Interviewer: What surface of the target does this antibody cover?

Designer: It lies across strands, loops and a short helical stretch of centrosomal protein CEP97, a surface mixing acidic, polar and hydrophobic side chains. Every structure and outcome here is predicted rather than measured.

Interviewer: The target is: MKRKKVETDVLNLSGQNLNRIQLPLNLDPTTIILDKNNISKIENLQKCLNLKQLSVAGNRLVRMNGVSNLTNLTVLNLPNNSIVSIEGLKDLTSLAWLNLSGNSIKAIENLSGSINLRHLDLSDNSVSTLTDISNLQNLRTFLLHGNIITSLRTIPPCLPHSLCIFSLAENEILDMNEVAYLSCLPNLEQLSLMNNPCVLMTASTPYPF

The starting Fv is: VH: EVQLVESGGGLVQPGGSLRLSCAASGFTLGGFSMHWVRQAPGKGLEWVGLIYPEFDSEIYDPKFQDRATISADNSKNTAYLQMNSLRAEDTAVYYCARSEYRALAYWGQGTLVTVSS VL: DIQMTQSPSSLSASVGDRVTITCRASRDVMKFLNWYQQKPGKAPKVLIYYISKLYEGVPSRFSGSGSGTDYTLTISSLQPEDFATYYCLQSLKRPWTFGQGTKVEIK

Folding the sequences together gives this model.
Amino acid sequence: MKRKKVETDVLNLSGQNLNRIQLPLNLDPTTIILDKNNISKIENLQKCLNLKQLSVAGNRLVRMNGVSNLTNLTVLNLPNNSIVSIEGLKDLTSLAWLNLSGNSIKAIENLSGSINLRHLDLSDNSVSTLTDISNLQNLRTFLLHGNIITSLRTIPPCLPHSLCIFSLAENEILDMNEVAYLSCLPNLEQLSLMNNPCVLMTASTPYPF
Amino acid sequence: EVQLVESGGGLVQPGGSLRLSCAASGFTLGGFSMHWVRQAPGKGLEWVGLIYPEFDSEIYDPKFQDRATISADNSKNTAYLQMNSLRAEDTAVYYCARSEYRALAYWGQGTLVTVSS
Amino acid sequence: DIQMTQSPSSLSASVGDRVTITCRASRDVMKFLNWYQQKPGKAPKVLIYYISKLYEGVPSRFSGSGSGTDYTLTISSLQPEDFATYYCLQSLKRPWTFGQGTKVEIK
């Protein structure tokens, strides 16, 4: 009986004009890269029990729910798709790194089980308000640049104190006094508000960073 | 003063590749999105994609995703557009631009790419 | 994708005329509608952002209006230097999409 797996293998199928995910027989990779194809659905991965890293960047995804059985994932890279909602993460308790930049997400939701998340990239979506993610106590990097956030008033209770890097570049924040709401974040090392109306209206004044 | 200078255009064979540069001066790339826009002769403007150089985060029009790569080198204050598998339809002037208020506020003068056998 | 349709495709007008160019979006683009001017052989130049806000240095004869899906660029008194092609751009959602352009010719 053959149970020998190809351990720690990277399966890279990027740029092959694929319309569907289909894997070679008897391959059990720890990393799958499917970037720059025409894939519209995450499927046919249920037997990849050792999968730790999945990348499906630059495809045609509208939903991400097909990841829900990949319970050993630590890295999920789904930028530059058309994903409309965050979903399928409930049982991905090992997830440490999530990139959903360049999608069509309007709401920060369904992250409450992602307690090991250290990096969250939601840049260039359509997020207008922050929701409570304070339970993500390992989160160090949160990228929200290129969204449509207008106010920081609700942010201190919504953000975990672990946060070190926070980008709000190219949002719609009008009032520089809103920056004061972030002073309660004890570990914040890098903050970007560049290219918001509040900074552009005061362009002659140096920004603290 | 803000300046953007594109370079790297020229004549390319069909199926070939080209790398365009957008050298920025008068500002640091970080914090701004840098855009590529093209215009075929006698035609309108077409958005190709963008990069946020501080975060190395890129977004593309889907029609270019399979053959375009936008990148930046912060030490050279320069953004790049790599195009592969070029076709005659890719003949255009290629502009880079910096956005403000979600508008393309600063433009380079463009670099012409001609795809012809 | 959000489609942007400009009208007219071209027009001719005399110096001093009021010129109106329209842009219709396939869906609401909120405040993220901007206008550009392009002269032959030159790069585009931003005129208006946030529907109606004039960019620095743009003459006050230019104005923008609209809401929902219908937007208008108005030149209140056409000047000889306004001979150009004009484009709208929606920048709410990627891909960012331009209108087809409107060529303004001076009689």

Numbering is sequential along each chain, with H: and L: marking the antibody's heavy and light chains; target residues have no prefix. How does H:Ser33→Gly/H:Tyr52→Asp/L:Tyr50→Arg fare?

Designer: H:Ser33 hydrogen-bonds to Glu170, H:Tyr52 rests against His145 and Glu170, and L:Tyr50 hydrogen-bonds to Glu172. Predicted affinity decreases sharply, and no reliable pose emerges. Losing a hydroxyl and adding an acid near Glu170 may both contribute.

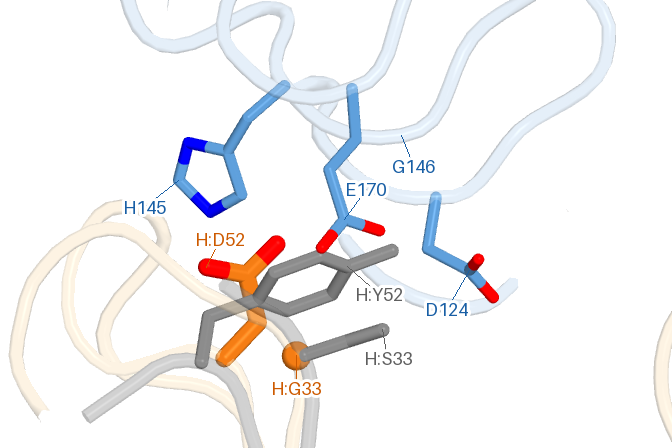
H:Tyr52→Asp/H:Ser33→Gly overlaid on the starting pose near His145 and Glu170, with old side chains gray, new ones orange and target residues blue. Throughout, dashed lines are the polar contacts of just the one model drawn; the text counts only contacts that most of the models share.

Interviewer: What about H:Phe32→Val/H:Tyr101→Arg?

Designer: In CDR-H1, H:Phe32 lies against Met194 and Asn195; in CDR-H3, H:Tyr101 covers Pro197 and Leu200. This pair is expected to hurt. Valine only grazes the target and arginine keeps just Leu200, suggesting poorer coverage of a largely hydrophobic patch.

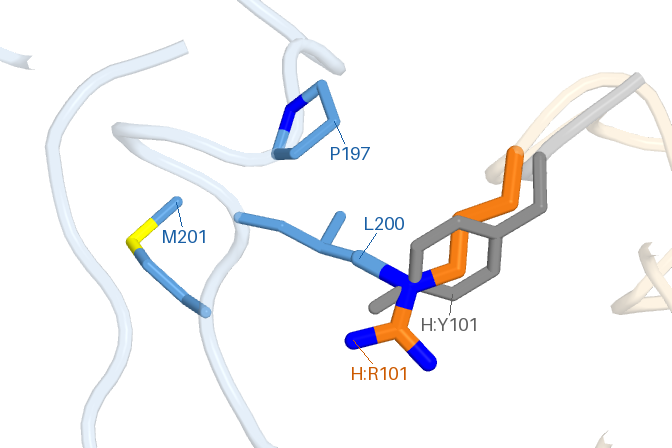
H:Tyr101→Arg beside Pro197, Leu200 and Met201.

Interviewer: And H:Ser99→Arg/H:Tyr101→Leu?

Designer: H:Ser99 hydrogen-bonds to Glu170 and, through backbone, Asn195; H:Tyr101 sits on Pro197 and Leu200. Predicted affinity increases, making this the current lead. Arginine forms a salt bridge with Glu170, while leucine keeps the hydrophobic contacts and adds a backbone bond to Asn195. Either could explain the gain.

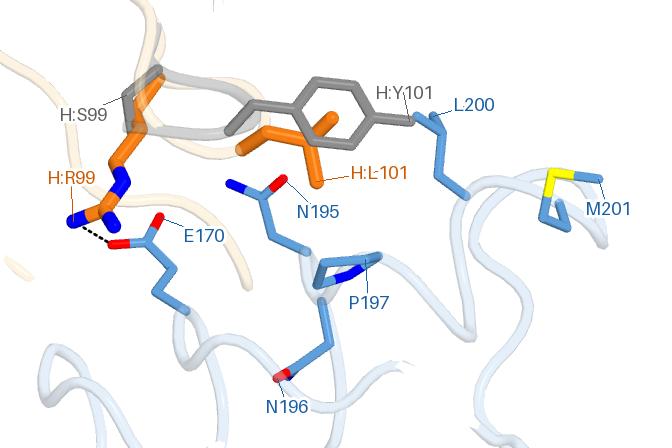
H:Tyr101→Leu/H:Ser99→Arg near Glu170, Asn195, Pro197 and Leu200.

Interviewer: What does H:Ile59→Val/H:Glu100→Gly/L:Tyr49→Phe do?

Designer: H:Ile59 contacts Gly102 and Asp124; H:Glu100 and the framework's L:Tyr49 only brush Leu200. Against the current lead, predicted affinity decreases. Valine keeps both partners, but H:Phe32 loses Met194 and H:Leu101 its Asn195 bond, despite gains elsewhere. Perhaps glycine loosens CDR-H3.

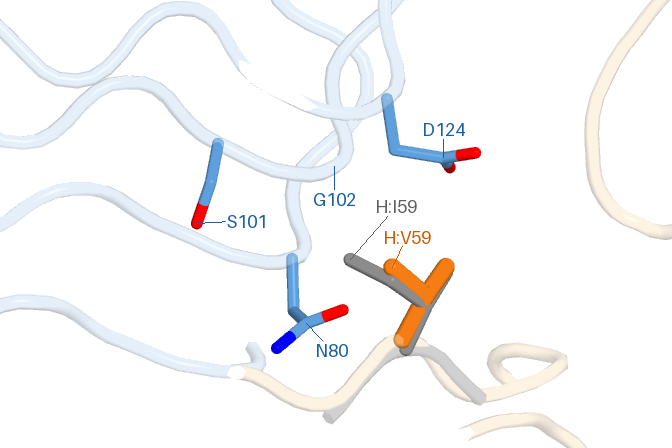
H:Ile59→Val beside Gly102 and Asp124.

Interviewer: Next is H:Phe32→Tyr/H:Glu58→Ile/H:Glu100→Leu.

Designer: H:Phe32 touches Met194 and Asn195, H:Glu58 bonds to Asn80 through backbone, and H:Glu100 skims Asn195 and Leu200. These mutations are expected to help and join the current lead. The first two positions keep their contacts, leucine settles against Leu200, and H:Ser57 engages His145. Better hydrophobic matching and fewer acids facing an acidic surface are both plausible reasons.

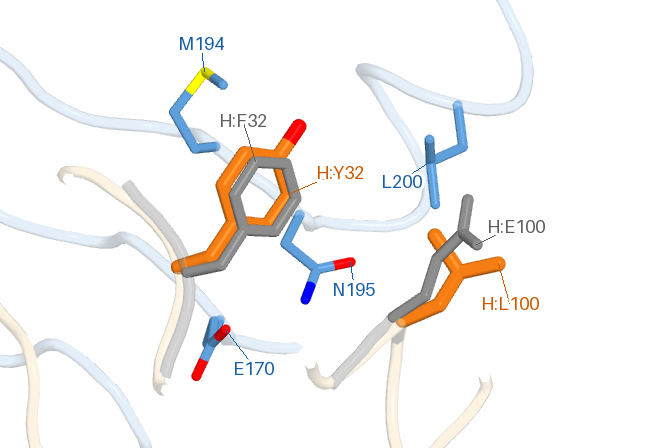
H:Phe32→Tyr/H:Glu100→Leu near Met194, Asn195 and Leu200.

Interviewer: How about H:Gly31→Ile/H:Phe55→Thr/H:Ile58→Ser?

Designer: H:Gly31 hardly reaches Ala169 and Met194, H:Phe55 in CDR-H2 spans Leu143, His145, Ile165 and Ser167, and H:Ile58 holds the backbone bond to Asn80. A large decrease in predicted affinity follows. That bond survives and isoleucine meets Met194, but threonine seems too small to cover the strands as the ring does.

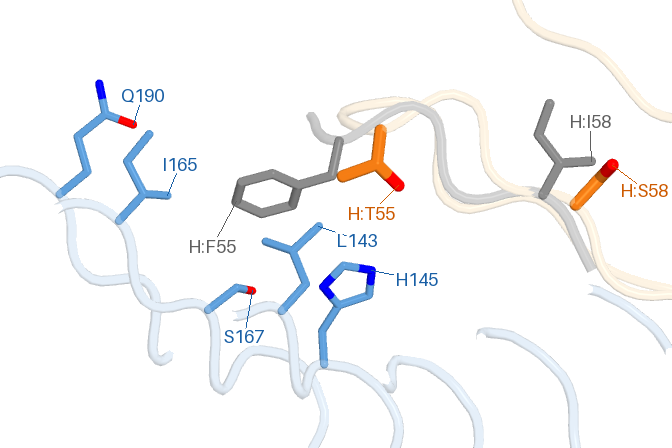
H:Phe55→Thr/H:Ile58→Ser with Leu143, His145, Ile165 and Ser167.

Interviewer: And H:Gly31→Leu/H:Arg102→Ser/L:Phe32→Asp?

Designer: H:Gly31 makes only glancing contact. H:Arg102 bonds to Asn147's backbone and pairs with Glu172, while L:Phe32 leans on Ile148 and Glu172. The combination is expected to hurt badly, leaving no dependable pose. Removing a positive charge and adding a negative one beside Glu172 probably creates repulsion.

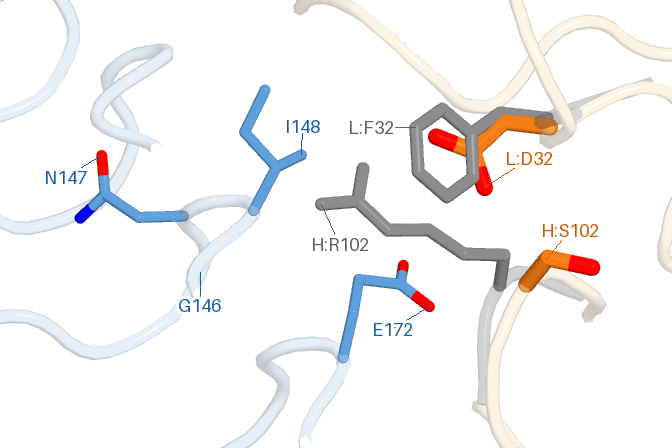
L:Phe32→Asp/H:Arg102→Ser around Asn147, Ile148 and Glu172.

Interviewer: What happens with H:Ser33→Val/H:Leu100→Ser/L:Tyr50→Phe?

Designer: H:Ser33 and L:Tyr50 hydrogen-bond to Glu170 and Glu172 respectively, and H:Leu100 touches Leu200. Predicted affinity decreases steeply, with no trustworthy placement. Both glutamates would lose a hydroxyl partner and Leu200 a hydrophobic one; which matters most is unresolved.

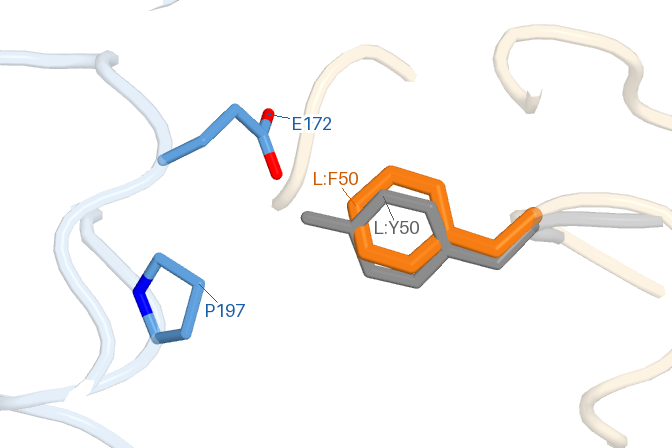
L:Tyr50→Phe overlaid on the current lead's pose near Glu172 and Pro197.

Interviewer: Now H:Gly31→Ile/H:Tyr32→Asn/L:Phe32→Tyr?

Designer: H:Gly31 sits at Met194's edge, H:Tyr32 contacts Met194 and Asn195, and L:Phe32 contacts Ile148 and Glu172. This round is expected to hurt considerably. The light-chain tyrosine keeps both partners and isoleucine reaches Met194, but asparagine scarcely touches anything. As with valine earlier, losing the ring may be costly, though bulk at H:31 could also be responsible.

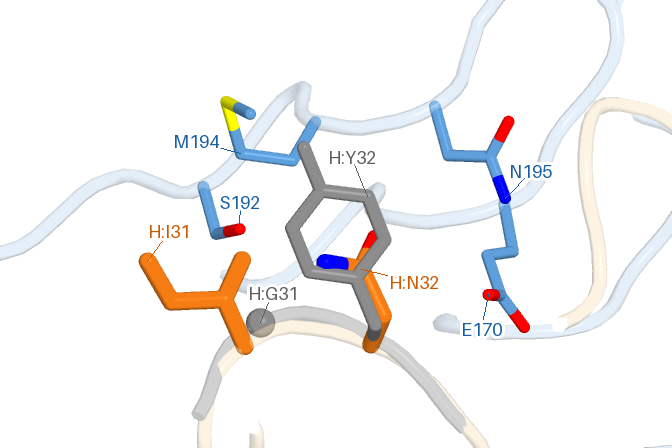
H:Tyr32→Asn/H:Gly31→Ile beside Glu170, Met194 and Asn195.

Interviewer: What of H:Arg99→Thr/H:Leu101→Tyr?

Designer: H:Arg99 pairs with Glu170; H:Leu101 bonds to Asn195 and contacts Asn196, Pro197 and Leu200. Here predicted affinity decreases. Threonine still hydrogen-bonds to Glu170, but the salt bridge goes, as does H:Arg102's with Glu172, and tyrosine lacks the Asn195 bond. This supports the arginine–leucine pairing without separating their contributions.

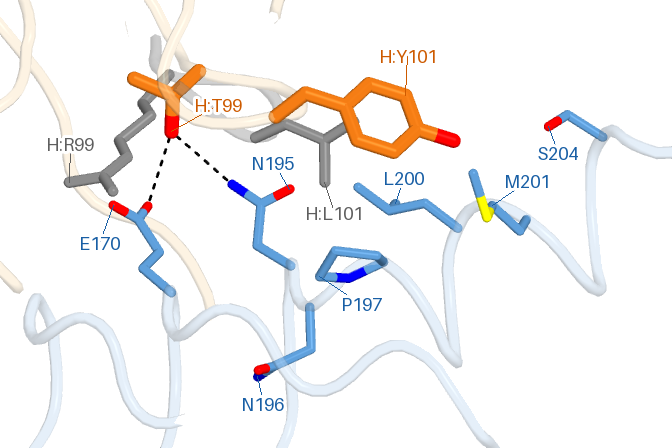
H:Leu101→Tyr/H:Arg99→Thr near Glu170, Asn195, Pro197 and Leu200.

Interviewer: And H:Ser57→Thr/L:Val29→Ile/L:Lys93→Glu?

Designer: H:Ser57 touches and hydrogen-bonds to His145, L:Val29 has no lasting target contact, and L:Lys93 bonds to Ser104. Together they are expected to help, so the current lead takes all three. Threonine keeps His145, neither new light-chain residue engages the target steadily, and H:Phe55 gains Gln190. These contacts don't clearly explain the improvement.

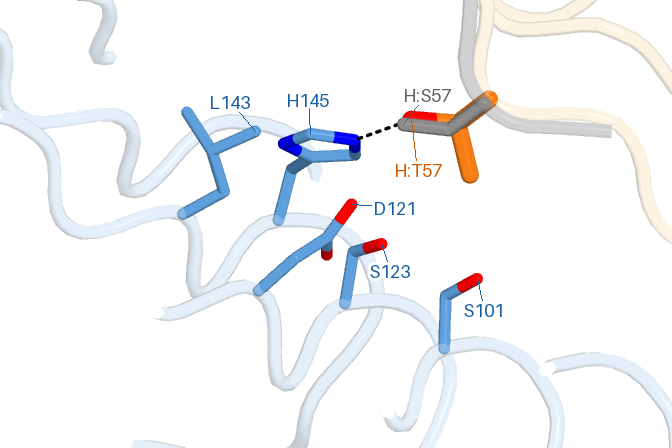
H:Ser57→Thr beside Ser123, Leu143 and His145.

Interviewer: How does H:Ser33→Lys/H:Arg99→Trp do?

Designer: Both original residues hold Glu170, by hydrogen bonds and a salt bridge respectively. Predicted affinity decreases greatly, and the pose becomes uncertain. Lysine offers a positive charge, but it and tryptophan may crowd a site suited to serine's small hydroxyl and arginine's flexible reach.

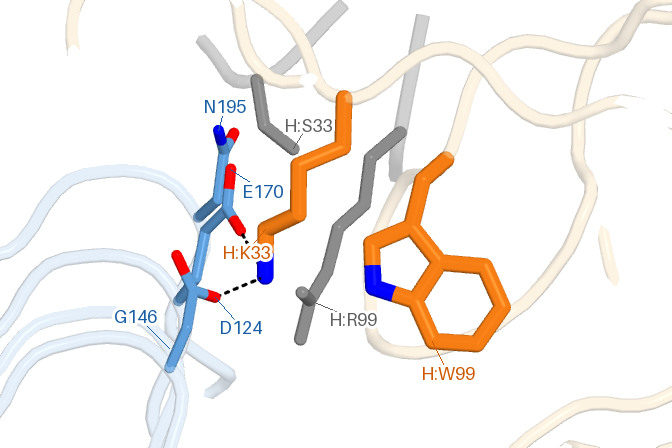
H:Ser33→Lys/H:Arg99→Trp around Glu170 and Asn195.

Interviewer: What about H:Thr57→Gln/H:Ile59→Asn/H:Arg102→Tyr?

Designer: H:Thr57 bonds to His145, H:Ile59 lies over Ser101, Gly102 and Asp124, and H:Arg102 links Asn147 and Glu172. The set is expected to hurt severely, with no convincing pose. Tyrosine cannot form the salt bridge, and the amides may fit CDR-H2's contacts poorly.

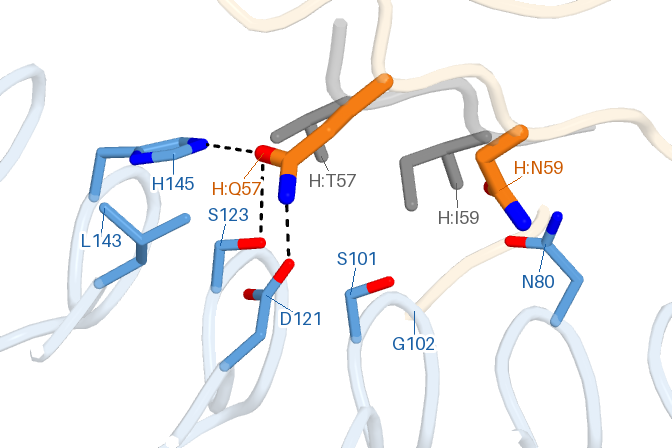
H:Thr57→Gln/H:Ile59→Asn near Ser101, Gly102 and His145.

Interviewer: And H:Tyr52→Asn/H:Phe55→Ser/H:Ile59→Arg?

Designer: H:Tyr52 covers His145, Ala169 and Glu170 and bonds to Ser192; H:Phe55 spreads across the strands; H:Ile59 rests by Gly102 and Asp124. Predicted affinity decreases drastically, without a credible pose. Losing both rings likely strips away much of CDR-H2's packing, whatever arginine might offer Asp124.

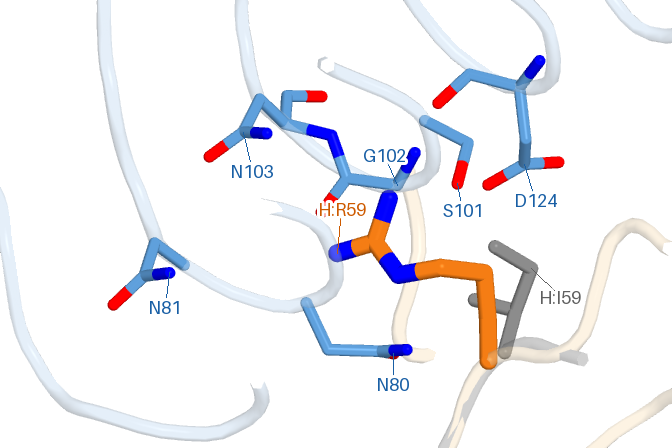
H:Ile59→Arg overlaid on the current lead's pose near Ser101, Gly102 and Asp124.

Interviewer: What comes of H:Leu50→Ile/H:Thr57→Ile/H:Leu100→Phe?

Designer: H:Leu50 just brushes Asp124, H:Thr57 bonds to His145, and H:Leu100 meets Leu200. These are expected to hurt a great deal, and no pose is well supported. Isoleucine lacks threonine's hydroxyl for His145, and phenylalanine may be too bulky, but neither explanation is tested alone.

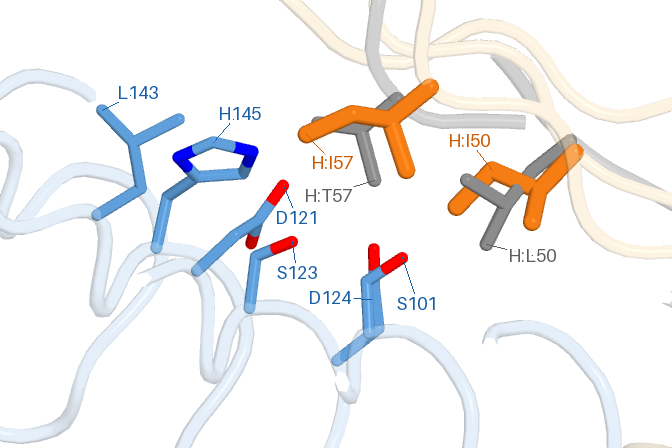
H:Thr57→Ile/H:Leu50→Ile near Ser123, Asp124 and His145.

Interviewer: Which design comes out best overall?

Designer: The one from round eleven, carrying H:Phe32→Tyr/H:Ser57→Thr/H:Glu58→Ile/H:Ser99→Arg/H:Glu100→Leu/H:Tyr101→Leu/L:Val29→Ile/L:Lys93→Glu. Its interface is confidently modelled, and its predicted affinity is far above the start's.

Its sequence is: VH: EVQLVESGGGLVQPGGSLRLSCAASGFTLGGYSMHWVRQAPGKGLEWVGLIYPEFDTIIYDPKFQDRATISADNSKNTAYLQMNSLRAEDTAVYYCARRLLRALAYWGQGTLVTVSS VL: DIQMTQSPSSLSASVGDRVTITCRASRDIMKFLNWYQQKPGKAPKVLIYYISKLYEGVPSRFSGSGSGTDYTLTISSLQPEDFATYYCLQSLERPWTFGQGTKVEIK

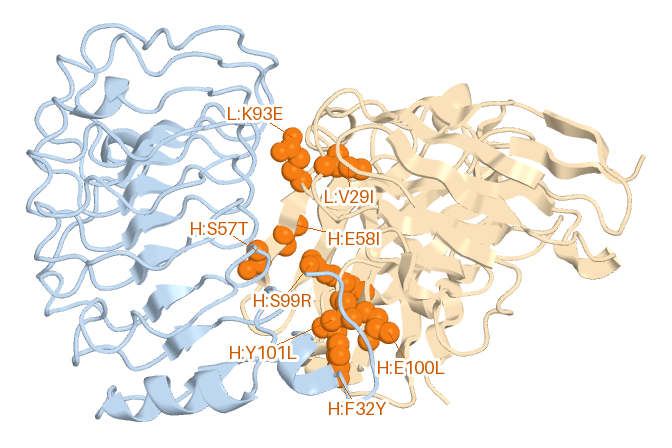
The final complex, with the target pale blue, the binder pale orange and side chains differing from the start as orange spheres.

Interviewer: So what does this target want from a binder?

Designer: Every round combines mutations, so individual preferences are inferences. The predictions favor positive charges and hydroxyls around the two glutamates: H:Arg99 and H:Ser33 for Glu170, H:Arg102 and L:Tyr50 for Glu172. They favor aromatic rings at H:52 and H:55 over His145 and the strands, at H:32 against Met194, and at L:32 against Ile148. Leucines at H:100 and H:101 suit the patch around Leu200, isoleucine at H:59 fits over Gly102, and a small hydroxyl at H:57 serves His145. They disfavor acids beside the glutamates, shrinking those rings, replacing H:Ser33, and adding bulk at H:31.